Scientist: An arginine on one of the target's strands lies between the antibody's VH loops, with other arginines nearby. The target is an SsgA family sporulation and cell division regulator from Streptomyces.

Its sequence is: MLPALNGTAGQQQLTTPQCSERNSLAARQQTPRLAAQARLWTTAADGVRVQHADMPMLIHHAGREALMHPMRTRFIYRTYDPYAVEARFRAEESDETVWTFARELLRDGLERSAGQGDVSLRPDTAASGEKRLFIRLTSPEGTALLSAADIDVRLFVEATGTLVEYGAEHTHLAPALNALETAIGELTRPGTRE

The starting antibody Fv is: VH: EVQLVESGGGLVQPGGSLRLSCAASGFKIKYYDIHWVRQAPGKGLEWVAGIDLDYDETYYADSVKGRFTISADTSKNTAYLQMNSLRAEDTAVYYCARGIDYWHPDFAYWGQGTLVTVSS VL: DIQMTQSPSSLSASVGDRVTITCRASQFVNNYSLAWYQQKPGKAPKLLIYGASNLQSGVPSRFSGSGSGTDFTLTISSLQPEDFATYYCQQDYSPTATFGQGTKVEIK

How does the Fv sit?

Colleague: Every structure and effect here comes from computation, not measurement. That arginine is R72. VH faces it, along with R74 and the stretch from R90 to D95, while VL faces R33 through W41. Numbering runs sequentially along each chain, and residues without a VH or VL label are the target's.

Scientist: Does VH I100L with VL Y32K/Y93F make the binder less effective?

Colleague: Yes, far less, by prediction, and no reliable placement emerges. VH I100 has no stable contact, but VL Y32 lies against Q37 and VL Y93 against R39. A lysine near R39 might be repelled, though the substitutions can't be separated.

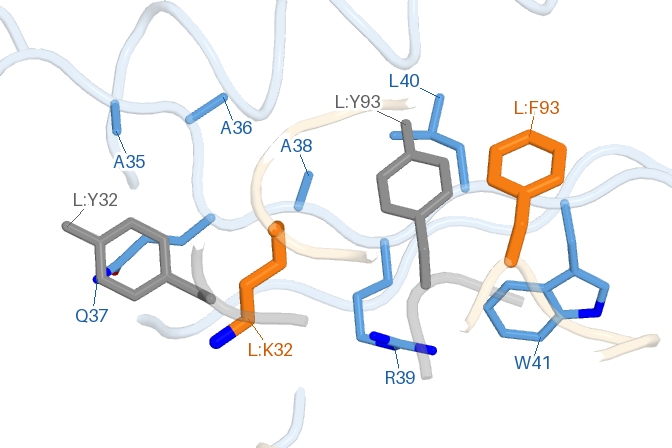
VL Y32K/Y93F beside target A35 through W41, with old side chains gray, new ones orange and target residues blue. In every panel, a dashed line is a polar contact in that particular model; the text counts only contacts that most of the models share.

Scientist: Plainly, does VH D33Q with VL D92E help or harm?

Colleague: It harms predicted binding greatly, leaving the docking uncertain. The aspartates form salt bridges, VH D33 with R72 and VL D92 with R39. Glutamine gives up the charge and glutamate lengthens the reach; either could matter.

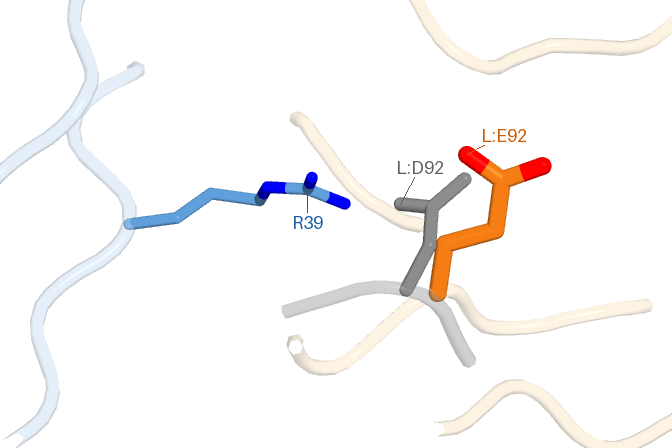
VL D92E next to target R39.

Scientist: How does VH D54S/Y55F/W103L compare with the starting design?

Colleague: It probably outperforms it, and becomes the incumbent. In CDR-H2, VH S54 trades a salt bridge to R90 for a hydrogen bond, removing an acid close to E96. VH F55 rests against R72, R74 and R88. In CDR-H3, VH L103 adds P70 and M71 to the tryptophan's contact with R72. Less repulsion and a closer nonpolar fit may outweigh lost salt bridges, including VH E57's to R74.

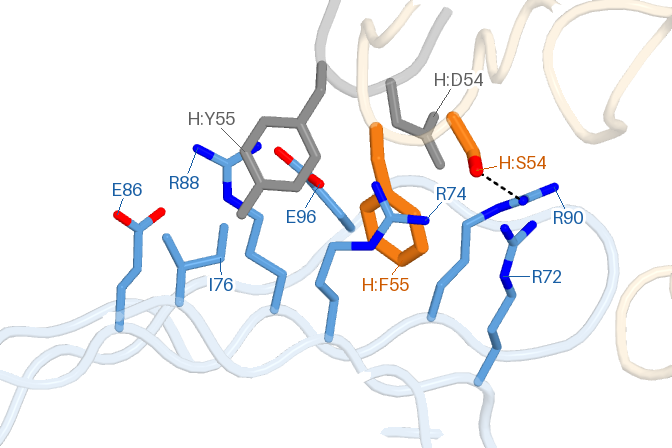
VH Y55F/D54S among target R72, R74, R88, R90 and E96.

Scientist: Your verdict on VH Y102F/L103N with VL Y32K: tighter, looser or the same?

Colleague: Much looser, as modelled, with no trustworthy arrangement. In the incumbent, VH Y102 hydrogen-bonds to the backbone of P70 and E92. Polar asparagine may suit VH L103's patch at P70 and M71 poorly, and VL Y32K again appears in a setback, but neither is isolated.

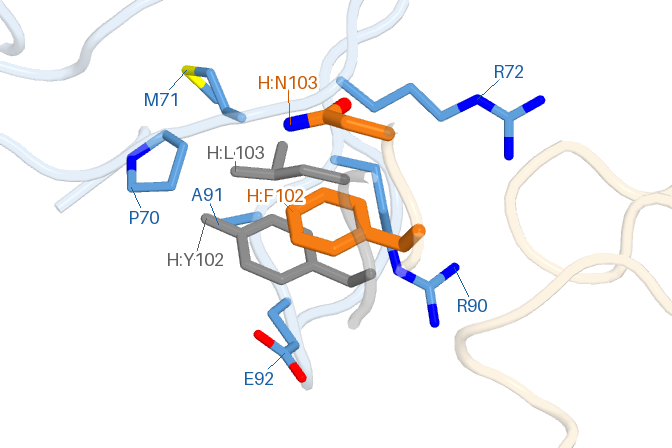
VH Y102F/L103N near target P70, M71, R72 and E92.

Scientist: Is VH Y32V/D33E/Y59S predicted to bind more strongly?

Colleague: No, it appears far weaker, and its position is unresolved. VH Y32 and VH Y59 hydrogen-bond to E93 and R74, which shorter side chains may not reach. VH E33 keeps the charge facing R72, and its own effect is unclear here.

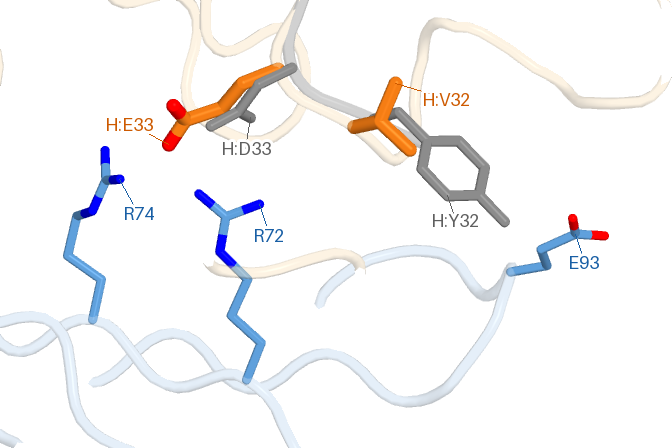
VH D33E/Y32V, overlaid on the earlier pose, with target R72, R74 and E93.

Scientist: Does VH S54T/F55I/Y102E weaken the binder?

Colleague: Yes, severely in the prediction, which finds no dependable binding mode. VH S54 gains bulk beside R90, VH F55 loses its flat ring against the arginines, and an acid replaces VH Y102 beside E92. Lost aromatic surface and charge repulsion are both plausible causes.

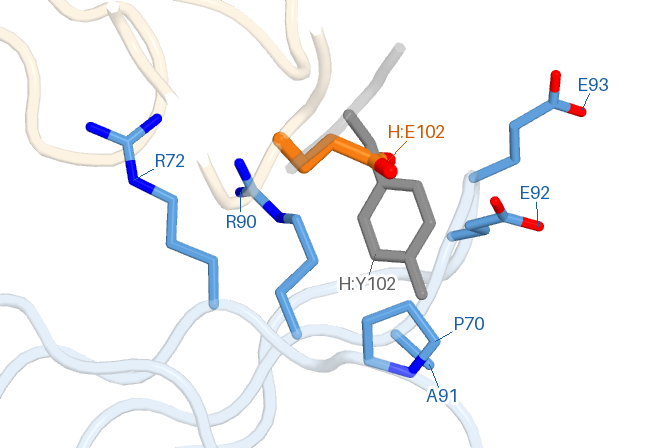
VH Y102E near target P70, R72, A91 and E92.

Scientist: Does VH L103Y with VL S33E/Y93Q help or harm?

Colleague: It is expected to harm badly, and the complex can't be modelled with confidence. Tyrosine may crowd VH L103's spot by P70 and M71. The VL substitutions replace two partners of R39, a hydrogen-bonding serine and a ring, so offering R39 an acid is evidently no guarantee.

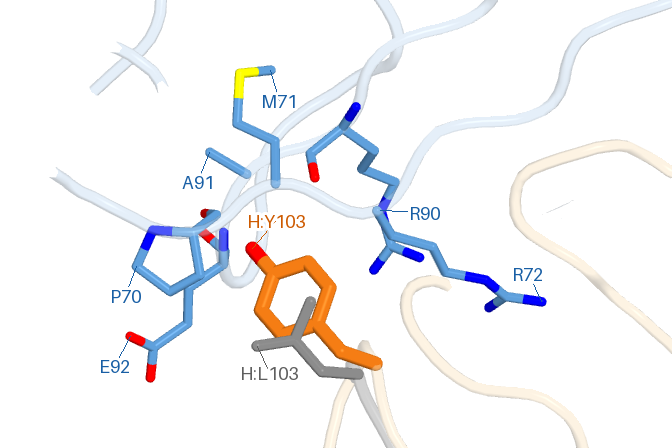
VH L103Y, superimposed on the earlier pose, by target P70, M71 and R72.

Scientist: Weigh VH Y31W/Y59F/P105Y with VL F28L against the incumbent.

Colleague: It probably falls far short, and the Fv moves on the target. VH W31 loses the tyrosine's backbone hydrogen bond to R90. VH F59 meets W41 instead of bonding to R74, VH Y105 only grazes R39, and VL L28 lets go of R33 and L34. These scattered losses may add up.

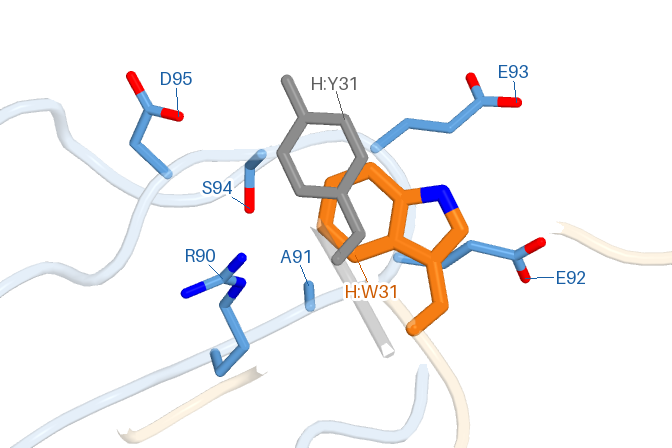
VH Y31W alongside target R90 through D95.

Scientist: Tighter or looser with VH Y102F and VL Y32R/D92S?

Colleague: Tighter, by computation, so this is the new incumbent. VH F102 gives up its hydroxyl's bonding but nestles against P70, R72, A91 and E92, so the substitution is tolerable despite its earlier company. VL R32 hydrogen-bonds to the Q37 backbone, although it brings positive charge near R39. VL S92 loses the salt bridge to R39 but keeps the backbone hydrogen bond. VL N31 and VL S68 also pick up L34. The credit belongs to the set.

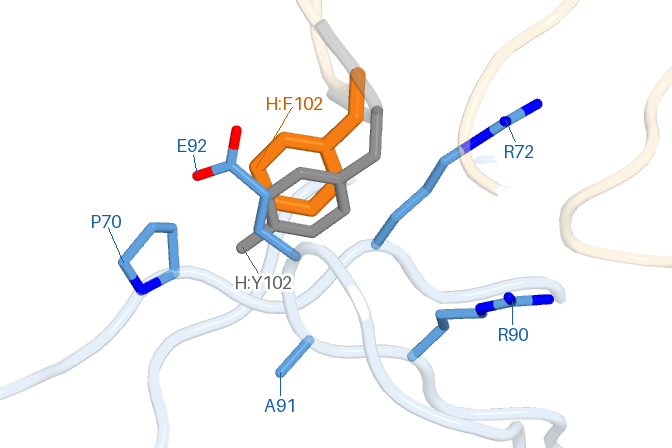
VH Y102F amid target P70, R72, R90, A91 and E92.

Scientist: Is VH L53E/S54Q/P105Y predicted to bind more strongly?

Colleague: No, it appears weaker, and docks differently. VH E53 just brushes R90, with no salt bridge. VH Q54 keeps the backbone bond to R90 and leans on R72, while VH Y105 meets R39 as the proline does. The larger side chains may force the rearrangement.

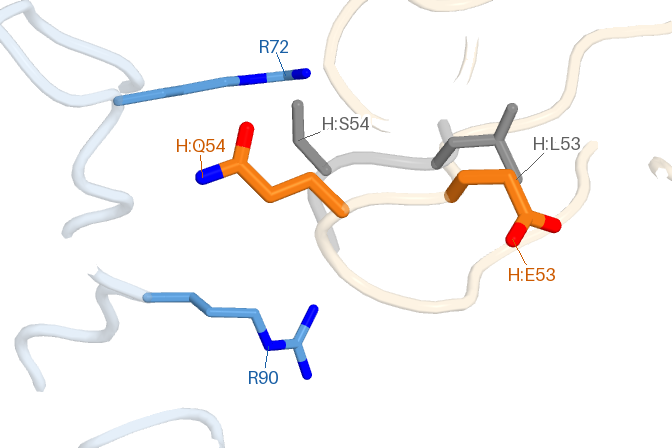
VH S54Q/L53E near target R72 and R90, with the old binder overlaid on the new pose.

Scientist: Does VH D33E with VL S94T make the binder less effective?

Colleague: No, it is predicted to be more effective, and is carried forward. VH E33 forms salt bridges with both R39 and R72, where aspartate reaches only R72. VL T94 lightly touches R39 and L40 as well as W41, and VH F102 gains M71. The longer acid is a plausible cause, which suggests its earlier setback came from the accompanying substitutions.

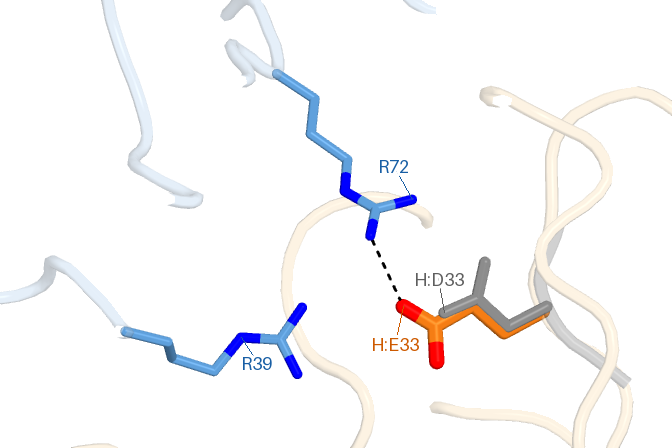
VH D33E with target R39 and R72.

Scientist: Does VH K30R/S54T with VL N30T/N31R help or harm?

Colleague: It harms considerably, in the model. VH R30 keeps the salt bridge to D95 but sits near the like charge of R90. VL T30 retains the backbone bond to A38 and drops the one to A36, while VL R31 and VL F28 lose their hold on L34. VH T54's added hydrogen bond to R72 apparently doesn't compensate.

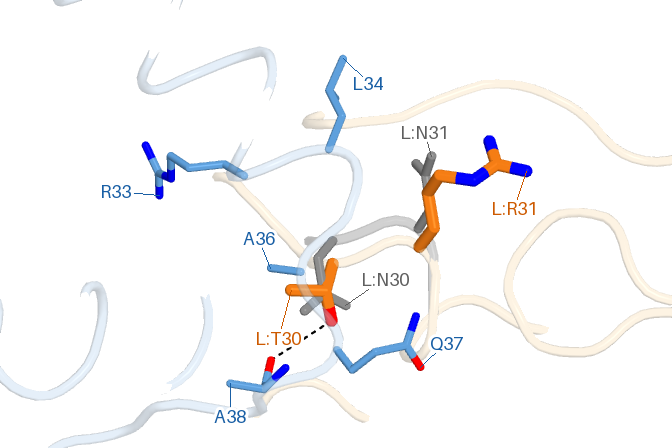
VL N30T/N31R along target R33, L34, A36, Q37 and A38.

Scientist: Evaluate VH I29V/G99V/P105L with VL A97Y.

Colleague: It probably beats the incumbent, and replaces it. VH L105 settles against R39 and R72, whose stems offer nonpolar surface, whereas the proline only skims R39. The other substitutions make no lasting target contact, but might reshape the loops. VH Y32 engages E92 and E93, while VH D52's salt bridge to R74 and the VL N31 and VL S68 contacts with L34 go.

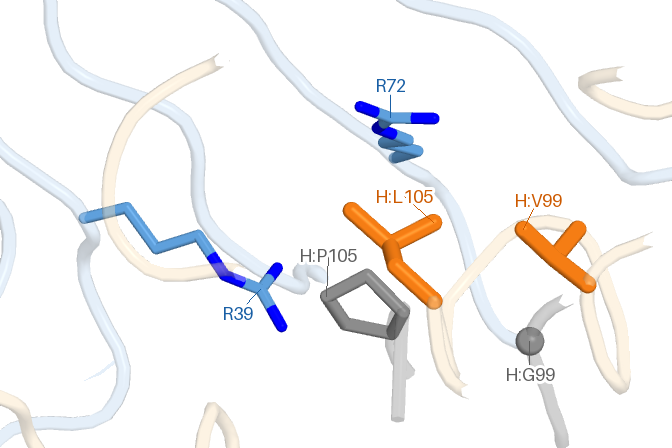
VH P105L/G99V near target R39 and R72.

Scientist: What is the verdict on VH Y31H/D101R?

Colleague: Far looser, as predicted. VH H31 stays against E93 and S94 and adds a backbone bond to R90. VH R101 removes an acid from beside E92 but finds no partner. VH Y32 loses its packing with E92, VH F102 with R90, and VL N30 its bond to Q37. Perhaps the aspartate supports the shape of CDR-H3.

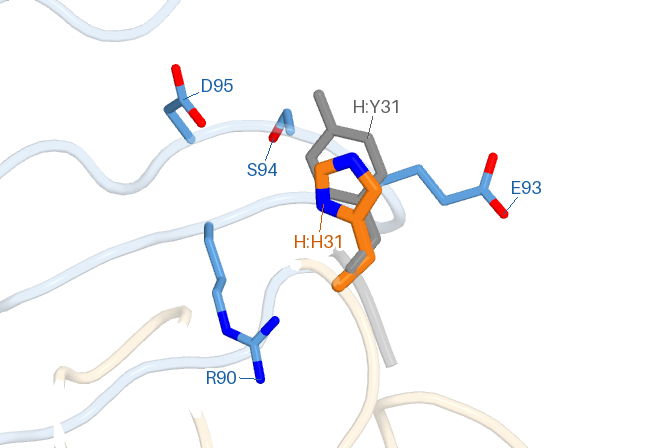
VH Y31H beside target R90, E93, S94 and D95.

Scientist: Is VL S33K/Y93R predicted to bind more strongly?

Colleague: No, it appears much weaker. VL K33 swaps serine's hydrogen bond with R39 for one to the Q37 backbone, and VL R93 makes only glancing contact where the ring lies against R39. Further positive charge around that arginine is probably unwelcome, even with VH E33 regaining a salt bridge to it.

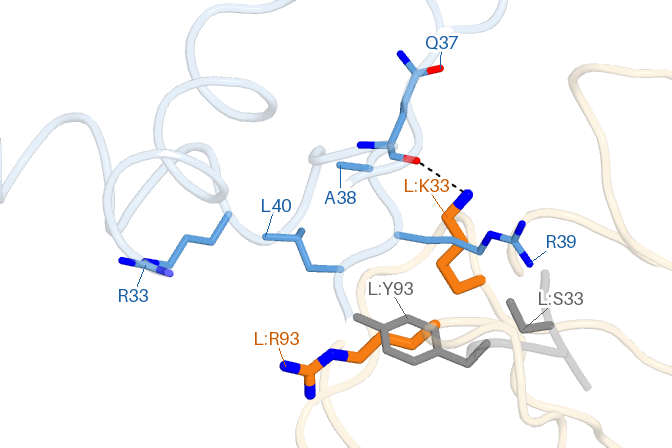
VL Y93R/S33K around target Q37, A38, R39 and L40.

Scientist: Does VH Y31H/L103I with VL Y93M reduce binding?

Colleague: Yes, predicted binding falls. VH H31 keeps E93 but loses S94, VH I103 keeps P56 and R72 but loses P70, and VL M93 hardly meets R39. The thinner packing seems to outweigh a new salt bridge from VL R32 to the target's D54.

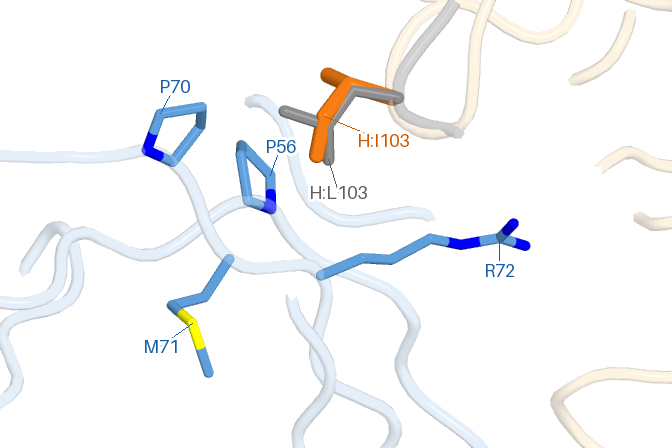
VH L103I by target P56, P70, M71 and R72.

Scientist: Does VH Y31H with VL T94L help or harm?

Colleague: Neither, really, in the prediction, so the incumbent stays. VH H31 again holds E93 without S94, VL L94 only brushes L40 and W41, and VL R32 slips off R39. Histidine thus seems tolerable, which points to its companion substitutions in the earlier losses.

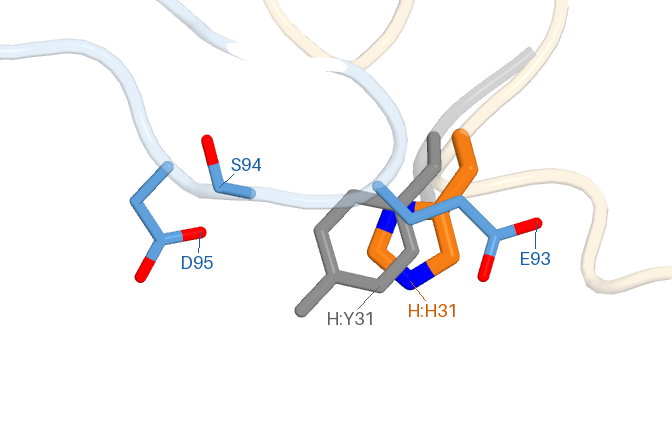
VH Y31H next to target E93, S94 and D95.

Scientist: Which design comes out best?

Colleague: The one carrying VH I29V/D33E/D54S/Y55F/G99V/Y102F/W103L/P105L and VL Y32R/D92S/S94T/A97Y. It is predicted to bind far better than the start, with a confidently modelled interface: VH: EVQLVESGGGLVQPGGSLRLSCAASGFKVKYYEIHWVRQAPGKGLEWVAGIDLSFDETYYADSVKGRFTISADTSKNTAYLQMNSLRAEDTAVYYCARVIDFLHLDFAYWGQGTLVTVSS VL: DIQMTQSPSSLSASVGDRVTITCRASQFVNNRSLAWYQQKPGKAPKLLIYGASNLQSGVPSRFSGSGSGTDFTLTISSLQPEDFATYYCQQSYTPTYTFGQGTKVEIK

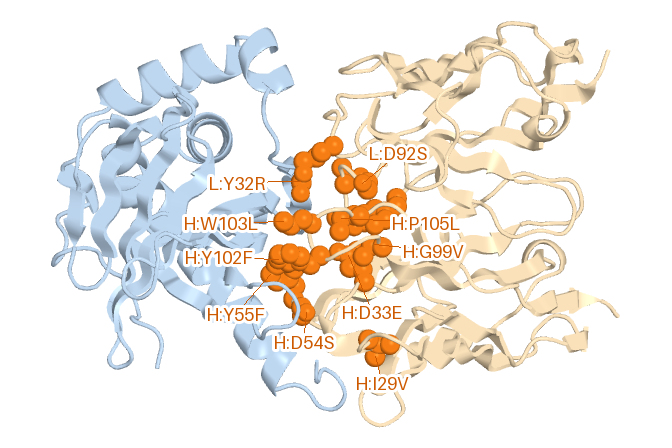
The whole final complex, with the target pale blue, the binder pale orange and side chains that differ from the start as orange spheres.

Scientist: So what does this target want from a binder?

Colleague: The predictions favor meeting its arginines with both acids and nonpolar surface. VH E33, D52 and E57 pair with the target's R72, R90 and R74. VH F55, F102, L103 and L105 cover the arginines and the patch around P70. Small serine suits VH 54, while VH K30 pairs with D95 and VH Y32 bonds to E92 and E93.

Around R39, they favor serines at VL 33 and 92 and tyrosine at VL 93, with VL N30 and R32 bonding to the neighboring backbone and VL F28 against R33.

They disfavor variants with more positive charge at VL 33 and 93, a charge swap at VH 101, an acid at VH 102, tyrosine at VH 105 or replacements for VH L103. Since substitutions always come in groups, each of these preferences is an inference.